The starting design is a 118-residue nanobody modelled against an (S)-ureidoglycine aminohydrolase cupin domain-containing protein from Alphaproteobacteria. Every structure and outcome here is computed, with no affinity measurements behind it.

Target: MQRFQIVNSVAGLDLGATNPKPTSVSGNQREAAKALFQSNDKALNIGIWDCSPGRFTADRAESSETCYILSGRVTLHDSDGRAQDLGAGDMMTLPKGWRGEWTIHEQTRKIYILHEDTDQSPMIMPLAARTDGSA

Starting design: QVQLVETGGGLVQPGGSLKLSCAASGSPLSDYDDGWYRQAPGKQRELVATMIRGRPRISEDSVKGRFTISRDNAKNTVYLQMNSLKPEDTAVYYCNAYRGNIGLFQYWGQGTQVTVSS

Folding the sequences together gives this model.
């Protein structure tokens, strides 16, 4: 029997003990997280995350991450030096392969959606005029 | 999906050396970033060293030049070589494997006690 799953009050959810953020480069940051959902094939992971102020490095080598900021204020830094500020109500996606840094300006909570996609595709014969309607 | 077991702790005199091992099972450690942490009585857990994308880093200034992190992928094991040990290094040492920037994919060992005293 398939049932809907509910997690109430995620903005105030107790995430438990904090630990040092291993990729922190300033601010002696601490983080906490709680998983809310994982798909049966484990490719999709959804949960809540907190982090204290500071700056850390991030690398999406194996998964994309979509984040919705529930509270706090952050700046994302691309590897080419571009920066974008985000606050409560903002959503962004870090695609698979993205590398960069986060600056956490104040205690920040986000919903995260991690998706581990495969790089392998079926071999498709290239045709000079492949125009079938499957696209 | 990785299980971690630390070994190599013990009682050692100041100036001595220990090599901690963190043996992994269930998944290759090469799929994860790794770290060594320590927790002294009454203190918060602190980061000692990391192996991020195969690159070692000593994260605690007081141990730079004394501690070295390494990984042997064939043995699926990460190590912490601790030299010139001081009483302030006394703590429970934990290894950790993680993926991404969330605690969902953090896996911890049970810890190994290191005591540096005369």
């Amino acid at each position: 029997m398939q049932r809907f799953q509910i997690v109430n009050s995620v903005a105030g959810l107790d995430l438990g003990a904090t630990n040092p953020k291993p990729t922190s480069v300033s601010g002696n940051q601490r983080e906490a997280a709680k998983a809310l959902f994982q798909s049966n094939d484990k490719a999709l992971n959804i949960g809540i995350w907190d982090c204290s102020p500071g700056r850390f490095t991030a690398d999406r080598a194996e998964s994309s991450e979509t984040c919705y900021i529930l509270s706090g204020r952050v700046t994302l830094h691309d590897s080419d030096g571009r920066a974008q500020d985000l606050g409560a109500g903002d959503m962004m996606t870090l695609p698979k392969g993205w590398r960069g840094e986060w600056t956490i300006h104040e205690q920040t909570r986000k919903i995260y959606i991690l998706h581990e996609d495969t790089d392998q595709s079926p071999m498709i014969m290239p045709l000079a005029a492949r125009t079938d309607g499957s696209a | 999906q990785v299980q971690l077991v630390e070994t190599g702790g013990g009682l050692v005199q100041p100036g001595g050396s220990l090599k901690l091992s963190c043996a992994a099972s269930g998944s290759p450690l090469s799929d994860y970033d790794d770290g060594w942490y320590r927790q002294a009585p009454g203190k918060q857990r602190e980061l000692v060293a990391t192996m991020i994308r195969g690159r070692p880093r000593i994260s605690e200034d007081s141990v730079k030049g004394r501690f070295t992190i390494s990984r042997d992928n064939a043995k699926n094991t990460v190590y912490l070589q601790m030299n010139s040990l001081k009483p302030e290094d006394t703590a429970v040492y934990y290894c950790n494997a993680y993926r991404g920037n969330i605690g969902l994919f953090q896996y911890w060992g049970q810890g190994t006690q290191v005591t540096v005293s005369s």

Numbering is sequential along each chain, not an antibody scheme. Framework residues Tyr37, Leu47 and Trp108 lie against target Asn19 and Pro20, while Gln44 and Arg45 meet target Arg30. In CDR3, Tyr98, Arg99 and Asn101 reach target loops, Ile102, Leu104 and Phe105 cover strand residues including target Trp49, Tyr112 and Leu114, and Gln106 hydrogen-bonds to target Glu31. Each variant is made from, and compared with, the best design so far, called the reference.

## Variant 1: R99G

R99G is predicted to weaken binding. In CDR3, Arg99 forms salt bridges with target Glu62 and Glu116; with glycine, no reliable placement of the binder emerges. Losing that charge pairing, or loosening the loop, could be responsible. The starting design remains the reference.

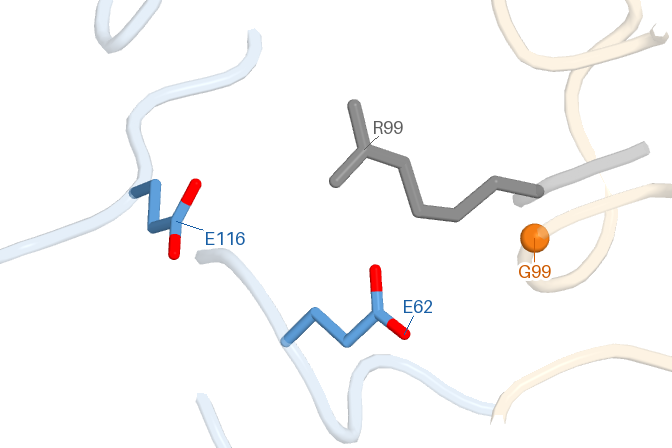
R99G near target Glu62 and Glu116, with the old side chain gray, the new one orange and target residues blue. These views use one predicted model apiece and draw its polar contacts as dashes; some don't hold up in repeat predictions, and the text doesn't count them.

## Variant 2: Y98W and N101D

Together, the CDR3 edits Y98W and N101D are predicted to be beneficial. Trp98 rests on target Pro22 as tyrosine did, perhaps offering the proline a broader ring. Asp101 keeps the backbone hydrogen bond to target Lys21 and adds contact with target Ala58, but approaches the like-charged target Glu65. These mixed changes credit neither edit alone. The pair becomes the reference.

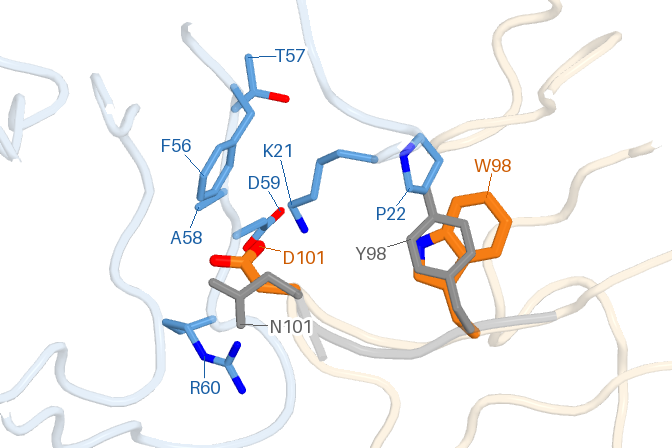
Y98W and N101D with target Lys21, Pro22 and Ala58.

## Variant 3: G103D and F105L

With G103D and F105L, both in CDR3, the design outperforms the reference in silico by a large margin. Gly103 had no steady partner, whereas Asp103 forms salt bridges with target Lys21 and Arg60. Leu105 lies against target Asn45, where phenylalanine had been against target Glu116.

The pose shifts, and Asp101 leaves target Glu65 to hydrogen-bond with target Glu62 and Ser63. Charge pairing plausibly contributes, though the edits are not separated. Both are carried forward.

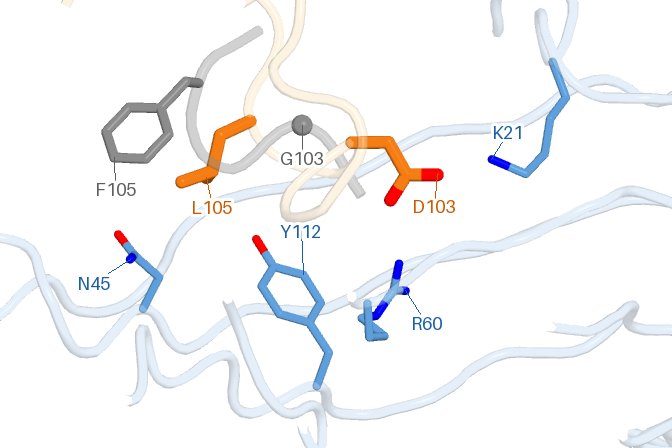
G103D and F105L with target Lys21, Asn45 and Arg60, the old binder laid onto the new pose.

## Variant 4: T50S and I52T

The CDR2 edits T50S and I52T are predicted to be strongly deleterious. Thr50 and Ile52 only graze target Pro22, with Ile52 also brushing target Thr23, and their smaller replacements make no steady contact. Such faint contacts hardly explain so large a loss. The reference stands.

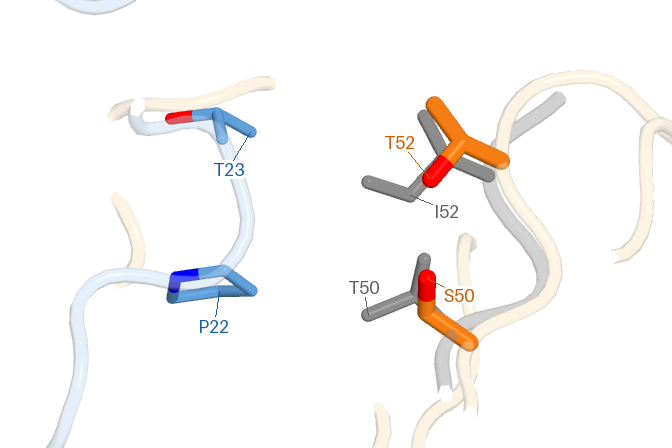
T50S and I52T beside target Pro22 and Thr23.

## Variant 5: D101E and L105F

The variant carrying D101E and L105F is expected to be a much weaker binder. Glu101 still touches target Arg60 but loses the hydrogen bonds to target Glu62 and Ser63. Phe105 leaves target Asn45 and only skims target Glu116. The salt bridges from Arg99 to target Glu116 and Asp103 to target Arg60 also disappear, suggesting that the larger side chains, singly or together, unsettle CDR3. Neither is kept.

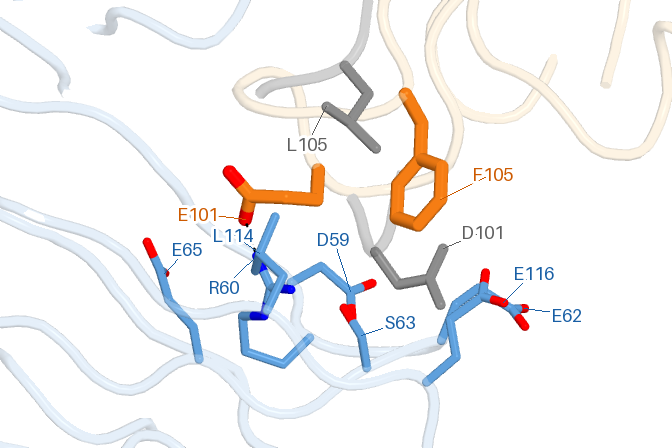
D101E and L105F with target Arg60, Glu62, Ser63 and Glu116.

## Variant 6: G100T and D101S

G100T with D101S is predicted to be neutral. In CDR3, Thr100 remains as peripheral as glycine, brushing target Glu62 instead of Asp59 and Arg60. Ser101 trades hydrogen bonds with target Glu62 and Ser63 for ones with target Asp59 and Arg60. This exchange suggests that short polar side chains can serve here without a charge. The reference is unchanged.

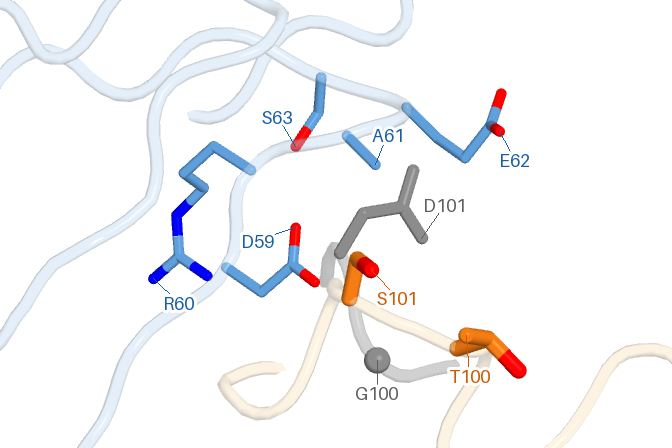
G100T and D101S along target Asp59 to Ser63.

## Variant 7: D103G and L105K

Combining D103G and L105K is predicted to weaken binding greatly. Gly103 gives up the salt bridges to target Lys21 and Arg60. Lys105 leaves target Asn45 to pair with target Glu116, while Arg99 switches from that glutamate to target Glu62 in a shifted pose. The new pairings apparently cannot replace what is lost, and both edits are dropped.

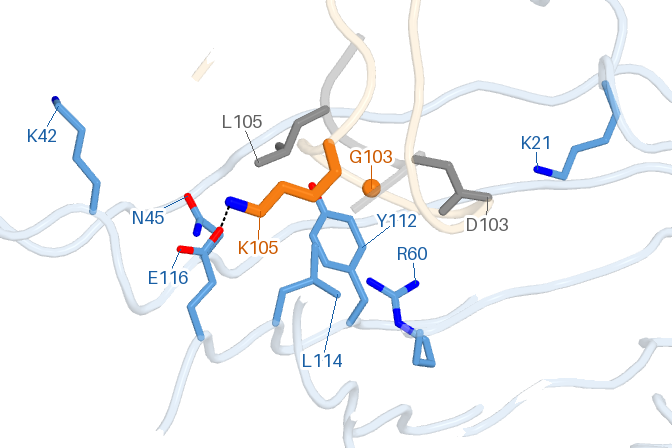
D103G and L105K with target Lys21, Asn45, Arg60 and Glu116.

## Variant 8: R57S and W98F

The R57S and W98F variant underperforms in silico. In CDR2, Ser57 loses arginine's light touch on target Ser24. Phe98 still covers target Pro22, but the pose moves and Asp101 loses its hydrogen bonds to target Glu62 and Ser63. The larger ring may seat CDR3 better, although R57S could also matter. The reference holds.

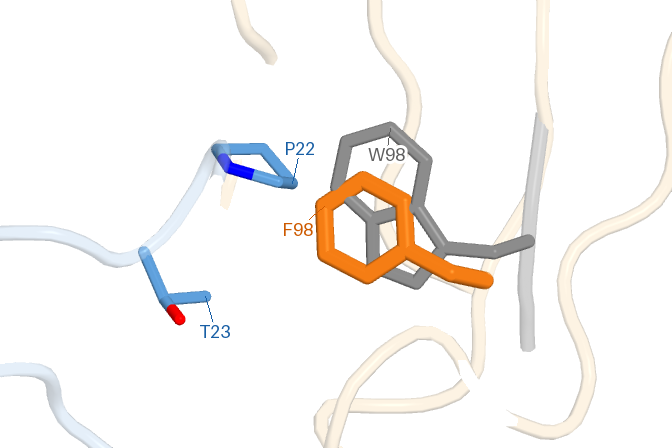
W98F beside target Pro22 and Thr23.

## Variant 9: D103P

D103P alone is predicted to be highly deleterious. Proline touches target Ala33 but cannot form aspartate's salt bridges with target Lys21 and Arg60. The pose shifts, and Asp101 loses contact with target Arg60 and Glu62. This supports a role for the negative charge, though proline's rigid backbone may add to the damage. Asp103 stays.

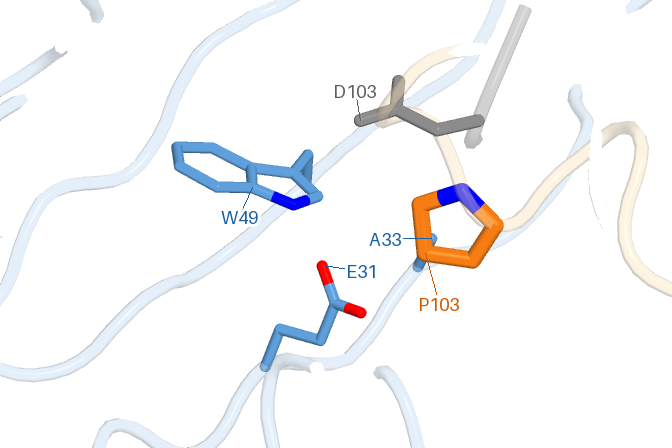
D103P with target Glu31, Ala33 and Trp49, the old binder laid onto the new pose.

## Variant 10: I102R

I102R, in CDR3, is predicted to strengthen binding. Arginine preserves isoleucine's contact with target Leu114 and adds a salt bridge to target Glu116 and a hydrogen bond to the backbone of target Lys42. Its long aliphatic stem and charged tip seem suited to a hydrophobic patch with a polar rim. Nearby, Leu104 gains target Lys110 and Leu105 gains target Leu114. This variant becomes the reference.

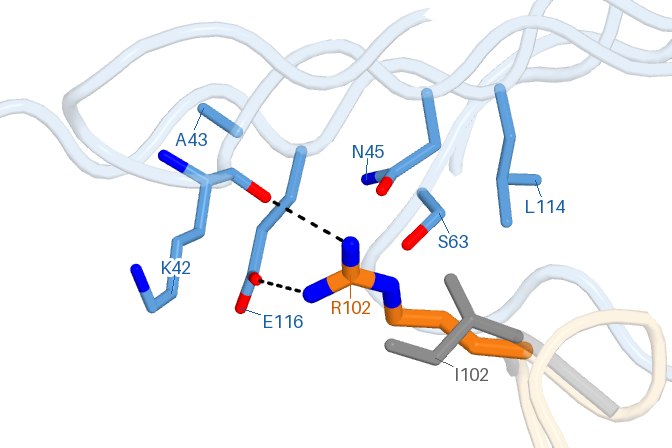
I102R with target Lys42, Leu114 and Glu116.

## Variant 11: T50Y and G100L

T50Y and G100L together underperform heavily in silico. Tyr50, like threonine, scarcely reaches target Pro22. Leu100 presses against target Asp59, which glycine only brushed, while Asp101 loses that residue and Arg102 loses its hydrogen bond to target Lys42. A nonpolar group beside a carboxylate may be costly, but tyrosine's bulk could also contribute. Neither edit is retained.

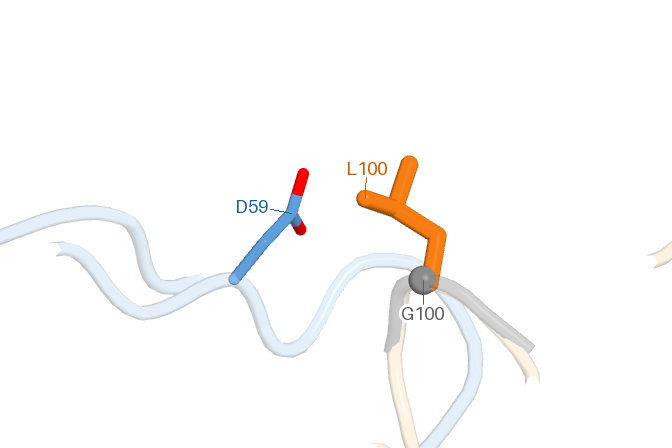
G100L beside target Asp59.

## Variant 12: R102D and L105H

A much weaker binder is expected from R102D with L105H. Asp102 still touches target Leu114, but exchanges arginine's links to target Lys42 and Glu116 for target Arg60 and Ser63. His105 abandons target Asn45 and Leu114 for target Glu62. The pose shifts and Arg99 also loses target Glu116, leaving that acid without its former positive partners, a plausible cost. The reference stays.

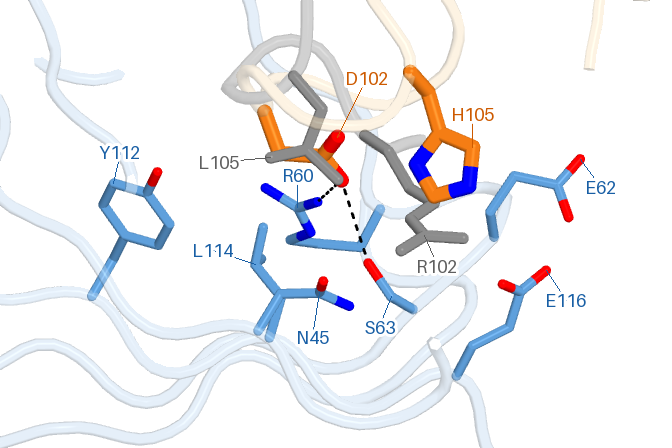
R102D and L105H with target Asn45, Arg60, Glu62, Leu114 and Glu116.

## Variant 13: R53T and L105G

R53T plus L105G is predicted to weaken binding sharply. Thr53 removes a close approach between the binder's CDR2 arginine and the target's Arg99, which should relieve repulsion. Gly105, however, loses leucine's contacts with target Asn45 and Leu114, and the shifted pose brings Asp103 near the like-charged target Glu65. Lost packing is the likelier cause, though it is not isolated. Both edits are discarded.

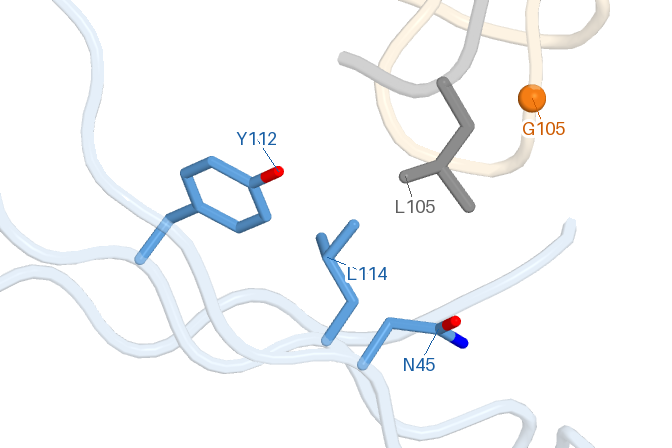
L105G with target Asn45, Tyr112 and Leu114.

## Variant 14: D103A and L104I

The CDR3 pair D103A and L104I is predicted to be deleterious. Ala103 has no steady contact in place of the salt bridges to target Lys21 and Arg60. Ile104 keeps target Trp49 and Tyr112, exchanging target Lys110 for Leu114. Since hydrophobic contact largely survives, the missing charge is the more probable explanation. The reference is retained.

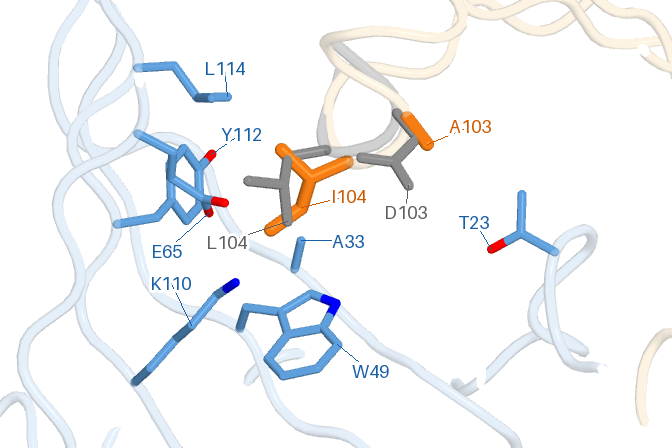
D103A and L104I with target Trp49, Lys110, Tyr112 and Leu114.

## Variant 15: T50R and W98G

T50R with W98G underperforms severely in silico. Glycine removes the ring that covered target Pro22, and arginine puts a long, charged side chain where threonine lightly touched the same proline. Either could disrupt the fit, but the complex is too uncertain to assign new contacts. Neither is kept.

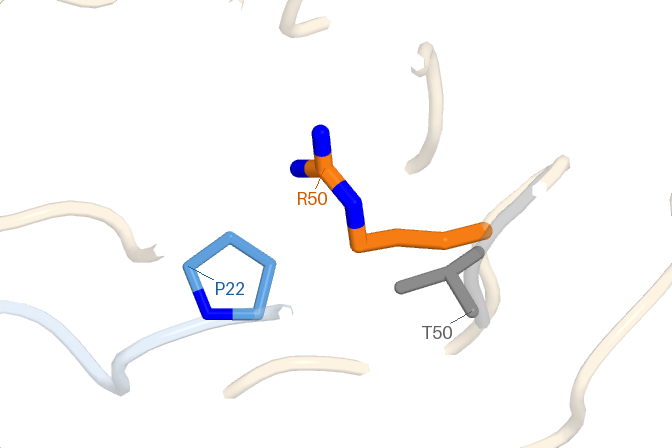
T50R beside target Pro22, the variant laid onto the earlier design's pose.

## The final design

The best design is variant 10, carrying Y98W, N101D, I102R, G103D and F105L. It is expected to be a much stronger binder than the start, and its interface is modelled with confidence.

Final design: QVQLVETGGGLVQPGGSLKLSCAASGSPLSDYDDGWYRQAPGKQRELVATMIRGRPRISEDSVKGRFTISRDNAKNTVYLQMNSLKPEDTAVYYCNAWRGDRDLLQYWGQGTQVTVSS

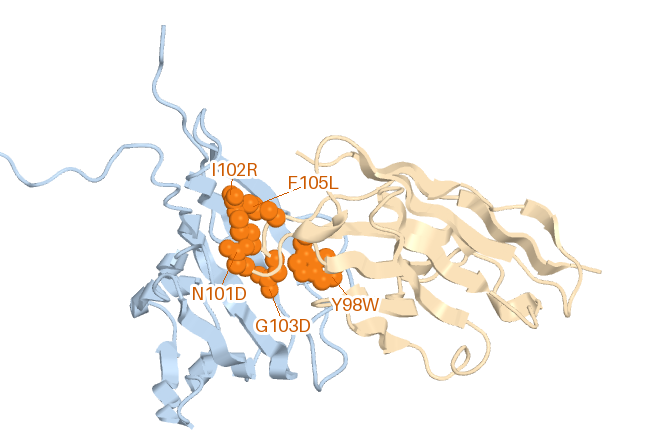
The final complex, with the target pale blue, the binder pale orange and side chains that differ from the start as orange spheres.

## What this target wants

The predictions favor a CDR3 that combines hydrophobic packing with well-placed charges. They favor arginine at binder positions 99 and 102, facing target Glu116, and aspartate at 103, facing target Lys21 and Arg60. Position 101 suits a short polar side chain along target Asp59 to Ser63.

For packing, they favor tryptophan at 98 over target Pro22, leucine at 104 against target Trp49 and Tyr112, and leucine at 105 against target Asn45 and Leu114. The framework contacts with target Asn19, Pro20 and Arg30 persist, but are never tested by editing.

The predictions disfavor removing the charge at 99 or 103, an acid at 102, glutamate at 101, leucine at 100, and replacing Trp98 or Leu105. Every variant that alters Thr50 also fares poorly, despite its faint contact. Most of these cautions come from paired edits, so the evidence for individual positions is firmest at 99, 102 and 103, where single edits are tested.